Mutating a minibinder against a ferritin-like protein

Our target was a ferritin-like domain-containing protein from the PVC group of bacteria, possibly just one domain of it. The site was a largely helical surface, where leucines, tyrosines and methionines lay among arginines and histidines.

Target sequence: MATMMLGNLLDHAADLERQVARFYAAVRDTSQDNGVRLLTYYLARHCRHQEQGLADLDSEQRRRIRAIEIEHDTPVPAGPALHGLNLPPDAMADTMTGTMLIQAAIGYDTQLTDFYRGILEQPLTDEARRVLETLIRIEERDIVRLEKMLAMHYFEESESEASVTDH

Starting binder, 73 residues: MKFRERLKELEEEFDEEEIEMLKEFLEDQEERLEKLGKLSDEAEEKIFNMAKKFIELFPNEDDKEEIKEFFKQ

Backbone model:
């Protein structure tokens, strides 16, 4: 069991979003698949916006919330420890399919959500609980959107439409 | 080129951030296709339709504002 300030958790979450945004941007910049490029344009931008939302907190309530001590018994996720995104260097980005990327993105969001839920198992103030529940709701919304895209076979259609070859 | 006129039609249906993302993507794809010698009306139409279908699946996101609203008080 370890303790941390909730403010440190929020700062770590913002840093993770920034790291993941950089990863998606690297895939975007190296992929030759239009569907993968479009998805990574979205994901990189989306993660950047979530980072900004977490970082732009500037209020008296923010100071009080950031000082809340929380306990957790699971490791805080880190960029290299994003198990669902055990993704290869830039050289392998050319073999990444859109389906693989969506599955990796779902894995990241699920891992982060599981971490937040682990903290919710501890005694928390109502304020801290609401913060974590908001973060979970956001990640679950993303997971639903990504799963919907898989179920609709979006990349099978996008790859066909975007793969324009001579003749 | 042609997508710029069609993006203006979408500005009433989607928010500024979605349109900006689409513009960035489409401009990069146009440039890439020009360098590969594959730019054509057909290629542009296919890419535009792919991108439009994409944003219909991922509508405007209120998550950033929800986070900011909760903590701005």
């Amino acid at each position: 069991m370890a303790t941390m300030m909730l403010g440190n958790l929020l700062d770590h979450a913002a840093d993770l979003e920034r790291q993941v945004a950089r990863f998606y941007a690297a895939v975007r910049d190296t992929s030759q698949d239009n569907g993968v490029r479009l998805l990574t344009y979205y994901l990189a931008r989306h993660c950047r916006h979530q980072e900004q939302g977490l970082a732009d907190l500037d209020s008296e309530q923010r100071r009080r919330i950031r000082a809340i001590e929380i306990e957790h018994d699971t490791p805080v996720p880190a960029g290299p420890a994003l198990h669902g995104l055990n993704l290869p260097p830039d050289a392998m980005a050319d073999t990444m399919t859109g389906t693989m990327l969506i599955q990796a993105a779902i894995g990241y969001d699920t891992q982060l959500t599981d971490f937040y839920r682990g903290i919710l198992e501890q005694p928390l103030t109502d304020e801290a609980r609401r913060v974590l529940e908001t973060l979970i709701r956001i990640e679950e919304r993303d997971i639903v959107r990504l799963e919907k895209m898989l179920a609709m076979h979006y990349f099978e259609e996008s790859e066909s439409e975007a793969s324009v070859t001579d003749h | 080129m042609k997508f710029r006129e069609r993006l203006k039609e979408l500005e009433e249906e989607f928010d500024e951030e979605e349109i900006e993302m689409l513009k960035e993507f489409l401009e990069d794809q146009e440039e890439r296709l020009e360098k590969l010698g594959k730019l054509s009306d057909e290629a542009e139409e296919k890419i535009f339709n792919m991108a439009k279908k994409f944003i219909e699946l991922f509508p405007n996101e209120d998550d950033k504002e929800e986070i900011k609203e909760f903590f701005k008080q």

The structures and binding effects we will discuss were computed, not measured, so take them as plausible guesses. Each variant was compared with its parent, the best design up to that point, and all mutations were in the binder.

1. We began with p.Phe25Tyr in helix 2, where phenylalanine lay against target Arg37, Leu38 and Tyr41. This was predicted to stabilize the complex, and the variant became the parent. Tyrosine kept those contacts and hydrogen-bonded to the backbone of target Asn34, so its hydroxyl probably anchored a ring that already fitted.

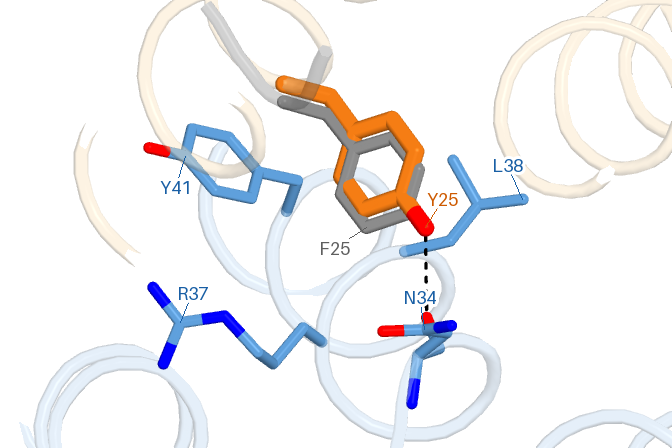
Here p.Phe25Tyr appears with the old side chain gray, the new one orange, and target Asn34, Arg37, Leu38 and Tyr41 blue. Each close-up shows one of several predicted models, with close polar atoms joined by dashes; the text counts only contacts that most of the models share.

2. Next door, p.Glu24Phe replaced a glutamate that formed a salt bridge with target Arg45. The complex was predicted to be destabilized, so the parent stayed. Phenylalanine rested on target Tyr41, apparently too little compensation for the lost charge pair.

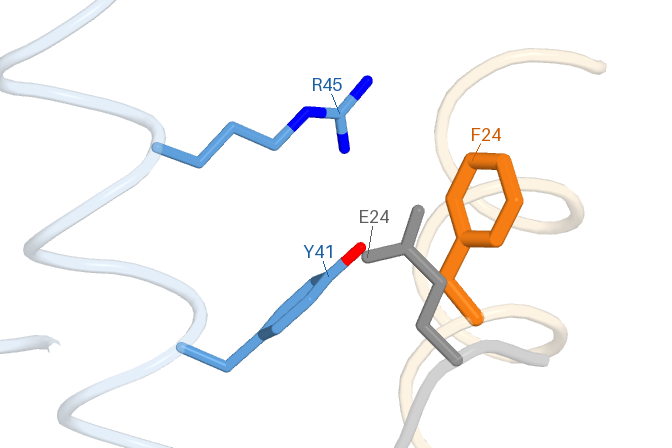
The p.Glu24Phe mutation with target Tyr41 and Arg45.

3. In p.Glu24Asp + p.Phe58Trp, that same glutamate changed along with a loop phenylalanine touching target Arg145, Lys148, Met149, Met152 and Tyr154. Predicted to destabilize the complex, the pair was dropped. Aspartate kept the salt bridge, while tryptophan traded target Lys148, Met152 and Tyr154 for Tyr42 and Leu146. Either the shorter acid or the bulkier ring could have been responsible.

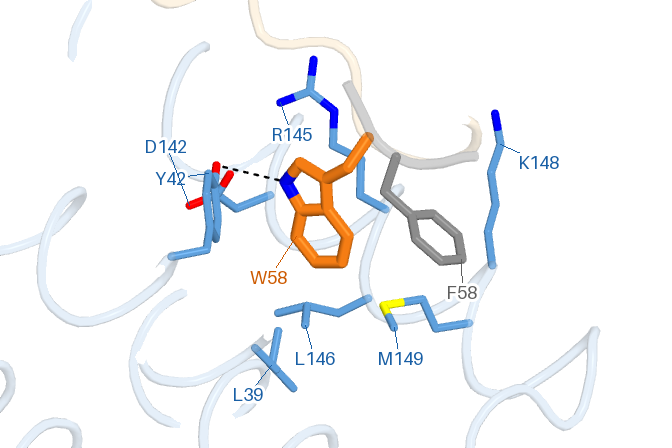
The p.Phe58Trp mutation among target Tyr42, Arg145, Leu146, Lys148 and Met149.

4. With p.Tyr25Val we returned to the ring contacting target Asn34, Arg37, Leu38 and Tyr41. The prediction was a large destabilization, and tyrosine stayed. Valine reached only target Leu38 and Tyr41, suggesting that both the ring's reach and its hydrogen bond mattered.

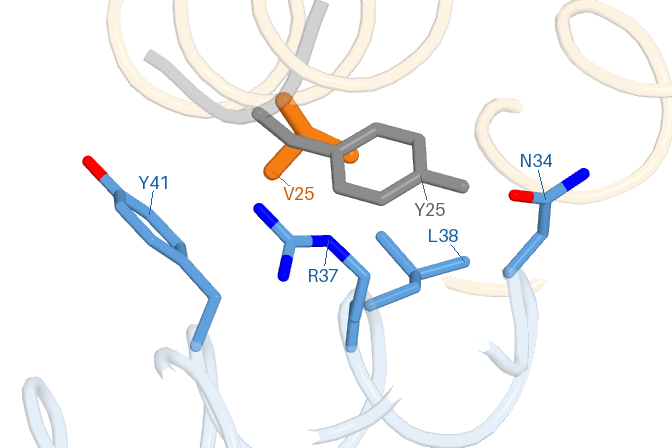
A view of p.Tyr25Val with target Asn34, Arg37, Leu38 and Tyr41.

5. In the loop after helix 3, p.Asn60Leu replaced an asparagine that only grazed target Tyr42 and His46. Leucine was predicted to stabilize the complex and was carried forward. It nestled against target Tyr42, Arg45, His46 and His49, plausibly burying ring faces and the arginine's hydrocarbon stem.

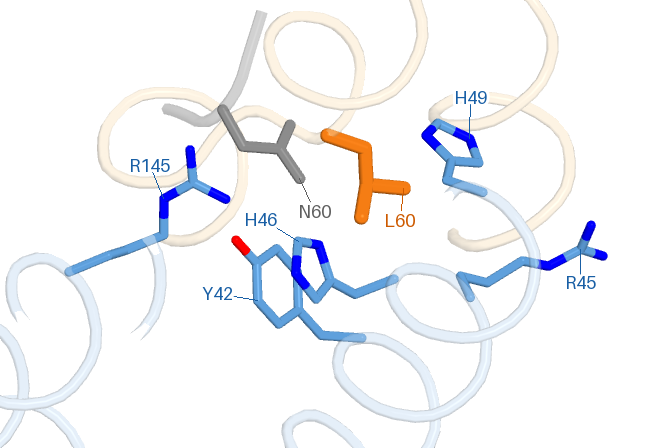
The p.Asn60Leu mutation beside target Tyr42, Arg45, His46 and His49.

6. Back in helix 2, p.Met21Leu changed a methionine spanning target Tyr41, Tyr42 and Arg45. It was predicted to destabilize the complex greatly, and the parent stood. The binder shifted, leucine met target Arg37 and Tyr41, and binder Glu17 lost target Arg45 and His49. In this parent, the branched side chain may have fitted less easily than flexible methionine.

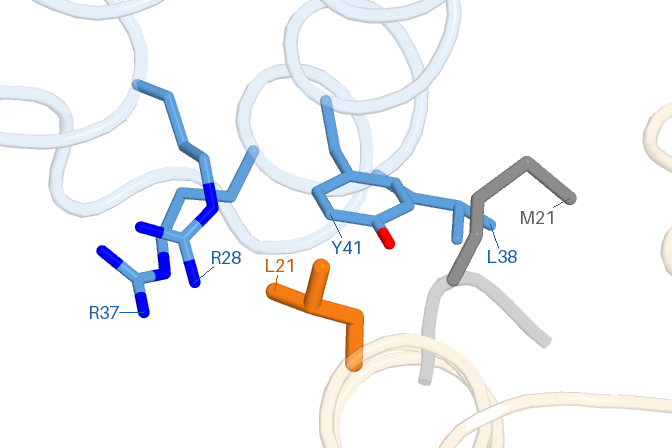
The p.Met21Leu mutation, with the old binder overlaid on the new pose, near target Arg37, Leu38 and Tyr41.

7. Then p.Met21Ser put a small polar residue in place of that methionine, with its reach across target Tyr41, Tyr42 and Arg45. Strong destabilization was predicted, so it was discarded. Serine touched only target Arg45, and binder Glu24 lost its salt bridge. Uncovering the tyrosines was a likely cost.

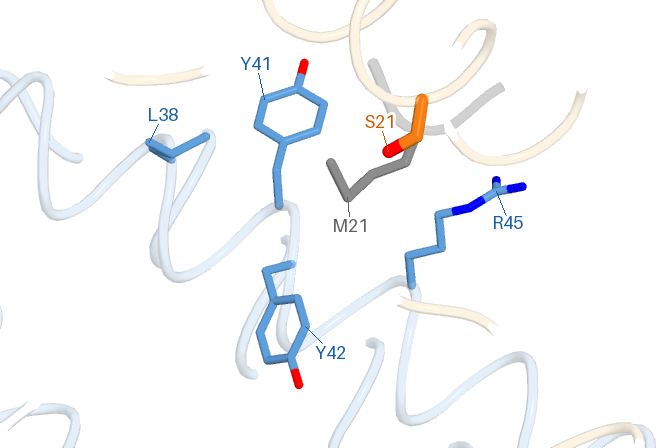
A view of p.Met21Ser with target Leu38, Tyr41, Tyr42 and Arg45.

8. In helix 3, p.Leu57Lys replaced a leucine resting on target Met152 and Tyr154. Predicted stability was essentially unchanged, and the parent remained. Lysine kept only the contact with target Met152, its long stem perhaps standing in for leucine.

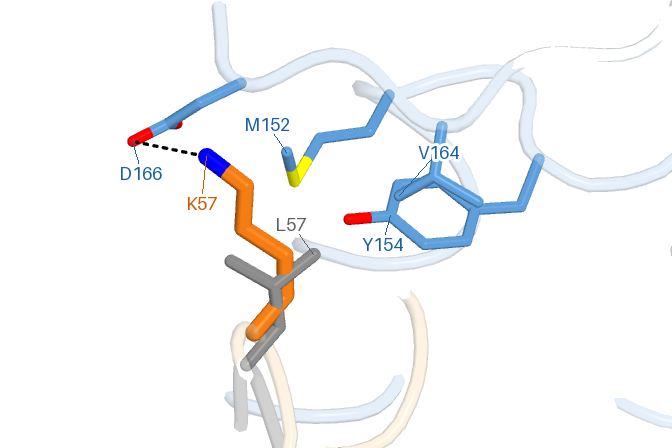
The p.Leu57Lys mutation near target Met152 and Tyr154.

9. Near the binder's C terminus, p.Phe71Met removed a ring touching target Leu10, Leu57, Ile65 and Val131. This made little difference to predicted stability and was not kept. Methionine held target Leu57 and Val131 and made a backbone hydrogen bond with Gln61, so the ring seemed dispensable.

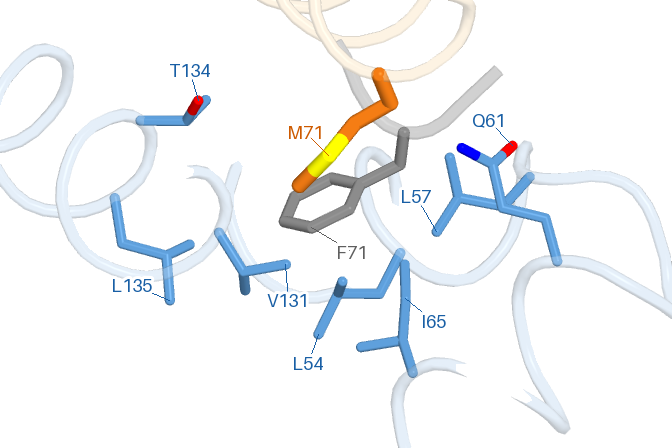
The p.Phe71Met mutation among target Leu57, Gln61, Ile65 and Val131.

10. The pair p.Pro59Arg + p.Glu66Ala altered a loop proline skimming target Tyr42 and Arg145, and a helix 4 glutamate salt-bridged to target Arg137 and Arg141. Together they were predicted to destabilize the complex severely and were set aside. Neither new residue made a lasting target contact, and the binder moved. Lost salt bridges, a looser loop or positive charge near target arginines could each have contributed.

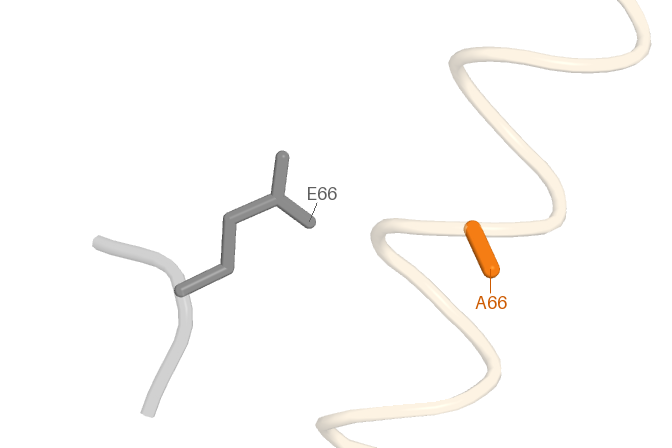
The p.Glu66Ala mutation, with the old binder overlaid on the new pose and no target residue near enough to draw.

11. In helix 3, p.Phe54Val shrank a residue surrounded by target Leu38, Tyr42, Met149, Tyr154 and Phe155. The modelled complex was greatly destabilized, so phenylalanine stayed. Valine kept most of those neighbors and added target Leu39, but lost Phe155 and a backbone hydrogen bond with Tyr154. It probably underfilled this hydrophobic patch.

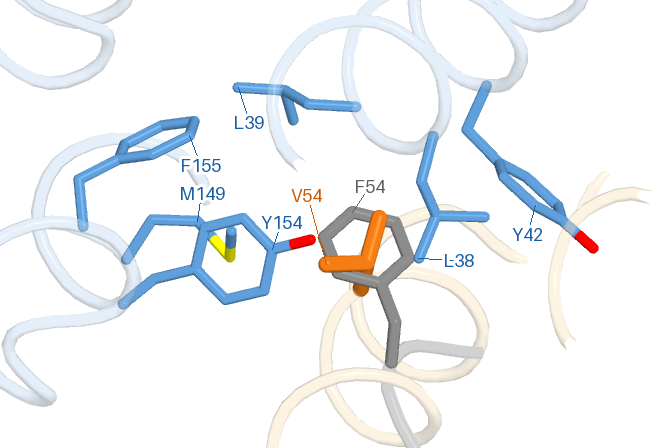
A view of p.Phe54Val with target Leu38, Leu39, Tyr42, Met149, Tyr154 and Phe155.

12. In p.Glu61Pro + p.Lys64Arg, both old residues bordered target His49: the loop glutamate brushed it, and the helix 4 lysine leaned on it. This variant was predicted to stabilize the complex and became the parent. Proline met target His46 and Arg145, with a backbone hydrogen bond to His49. Arginine lay along target His49, Gln52 and Gly53, hydrogen-bonding to Gln52. A stiffer loop, broader contact or both may have helped.

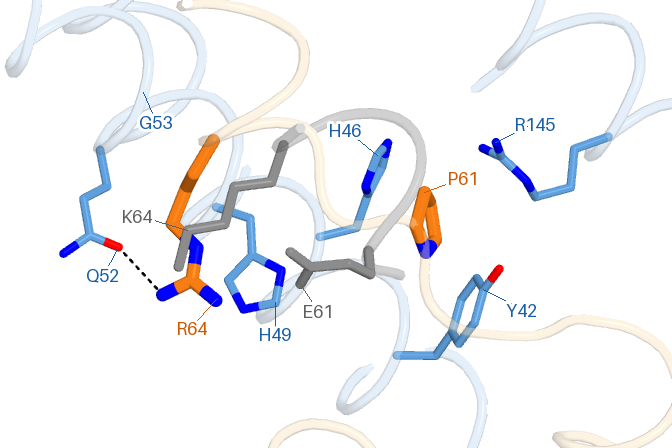
The pair p.Glu61Pro + p.Lys64Arg with target His46, His49, Gln52, Gly53 and Arg145.

13. Next came p.Met21Leu + p.Phe70Met + p.Phe71Leu. Binder Met21 touched target Tyr41, Tyr42 and Arg45; binder Phe70, in helix 4, touched target Thr134; and binder Phe71 touched target Leu57, Ile65 and Val131. The combination was predicted to stabilize the complex, and all three were kept. Binder Leu21 covered both tyrosines, binder Met70 reached target Val131 and Thr134, and binder Leu71 made only glancing contact. These contacts did not readily explain the gain. Notice that p.Met21Leu had fared badly alone in an earlier parent, so its effect probably depended on context.

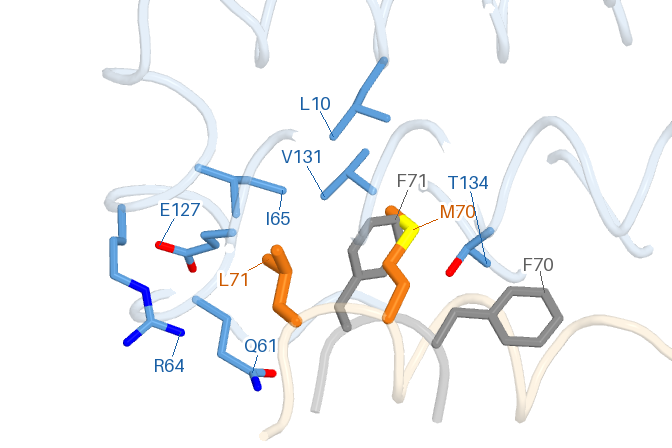
The mutations p.Phe70Met + p.Phe71Leu near target Gln61, Ile65, Val131 and Thr134.

14. With p.Asp62Glu, a loop acid that scarcely reached target His49 grew longer. The complex was predicted to be about as stable as before, and the parent stood. Glutamate found no consistent target partner, suggesting a peripheral position.

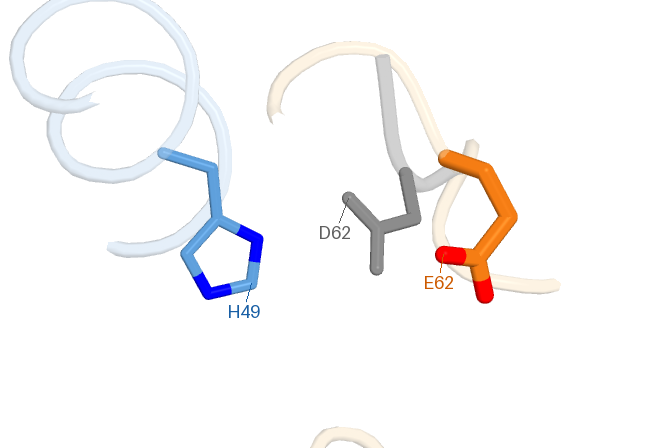
The p.Asp62Glu mutation with target His49.

15. In p.Glu9Leu + p.Met70Asp, the helix 1 glutamate had no regular target contact, while the methionine lay on target Val131 and Thr134. A large predicted destabilization ruled the pair out. Leucine also stayed clear of the target. Aspartate hydrogen-bonded with target Arg130 and Thr134 and formed a salt bridge with Arg137, but left Val131, and binder Glu24 lost its own bridge. Stripping water from the new charge may have cost more than those bonds repaid, though the helix 1 mutation could have contributed.

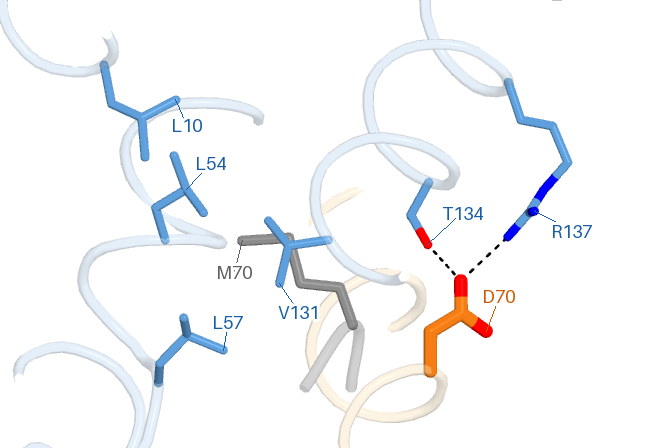
A view of p.Met70Asp with target Val131, Thr134 and Arg137.

16. In helix 3, p.Met50Glu replaced a methionine that covered target Asn34, Gly35 and Leu38 and made a backbone hydrogen bond with Tyr154. Predicted stability hardly moved, and methionine was retained. Glutamate only skirted target Asn34, Leu38 and Tyr154, and the contacts did not explain why that cost so little.

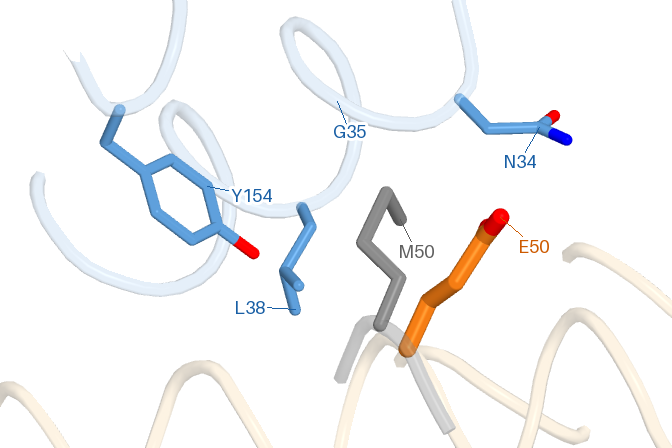
The p.Met50Glu mutation beside target Asn34, Gly35, Leu38 and Tyr154.

The best design was therefore variant 13, carrying p.Met21Leu + p.Phe25Tyr + p.Asn60Leu + p.Glu61Pro + p.Lys64Arg + p.Phe70Met + p.Phe71Leu. Its complex was predicted to be far more stable than the starting one, with a confidently modelled interface.

Final sequence: MKFRERLKELEEEFDEEEIELLKEYLEDQEERLEKLGKLSDEAEEKIFNMAKKFIELFPLPDDREEIKEMLKQ

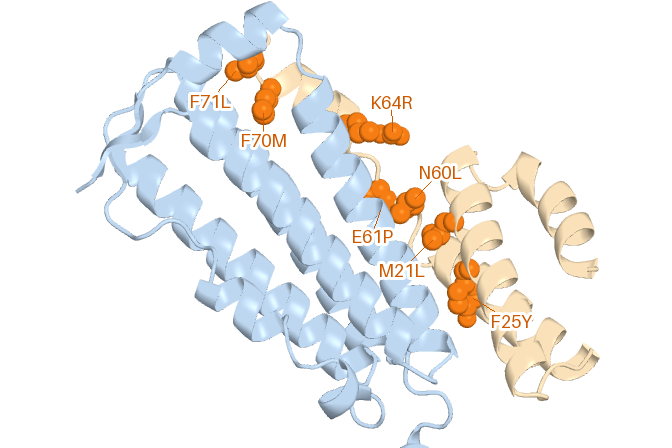
The whole final complex, with the target pale blue, the binder pale orange and side chains that differ from the start as orange spheres.

So what did this target want? The predictions favored aromatic anchors on the binder: Tyr25, reaching the backbone of target Asn34, and Phe54, filling the patch around target Leu38, Tyr42 and Met149. They favored binder Leu60 against target Tyr42, Arg45 and His49, and binder Pro61 and Arg64, tested only together. Binder positions 21 and 70 did best when hydrophobic, with leucine at 21 succeeding only in combination. Around that packing, binder Glu24 and Glu66 paired with target arginines.

Binder positions 50, 57, 62 and 71 tolerated the substitutions tried. The predictions argued against small side chains at 21, 25 and 54, and against trading the acid at 24 for a ring. Less certainly, because these came in pairs, they also argued against tryptophan at 58, arginine at 59, alanine at 66 and aspartate at 70.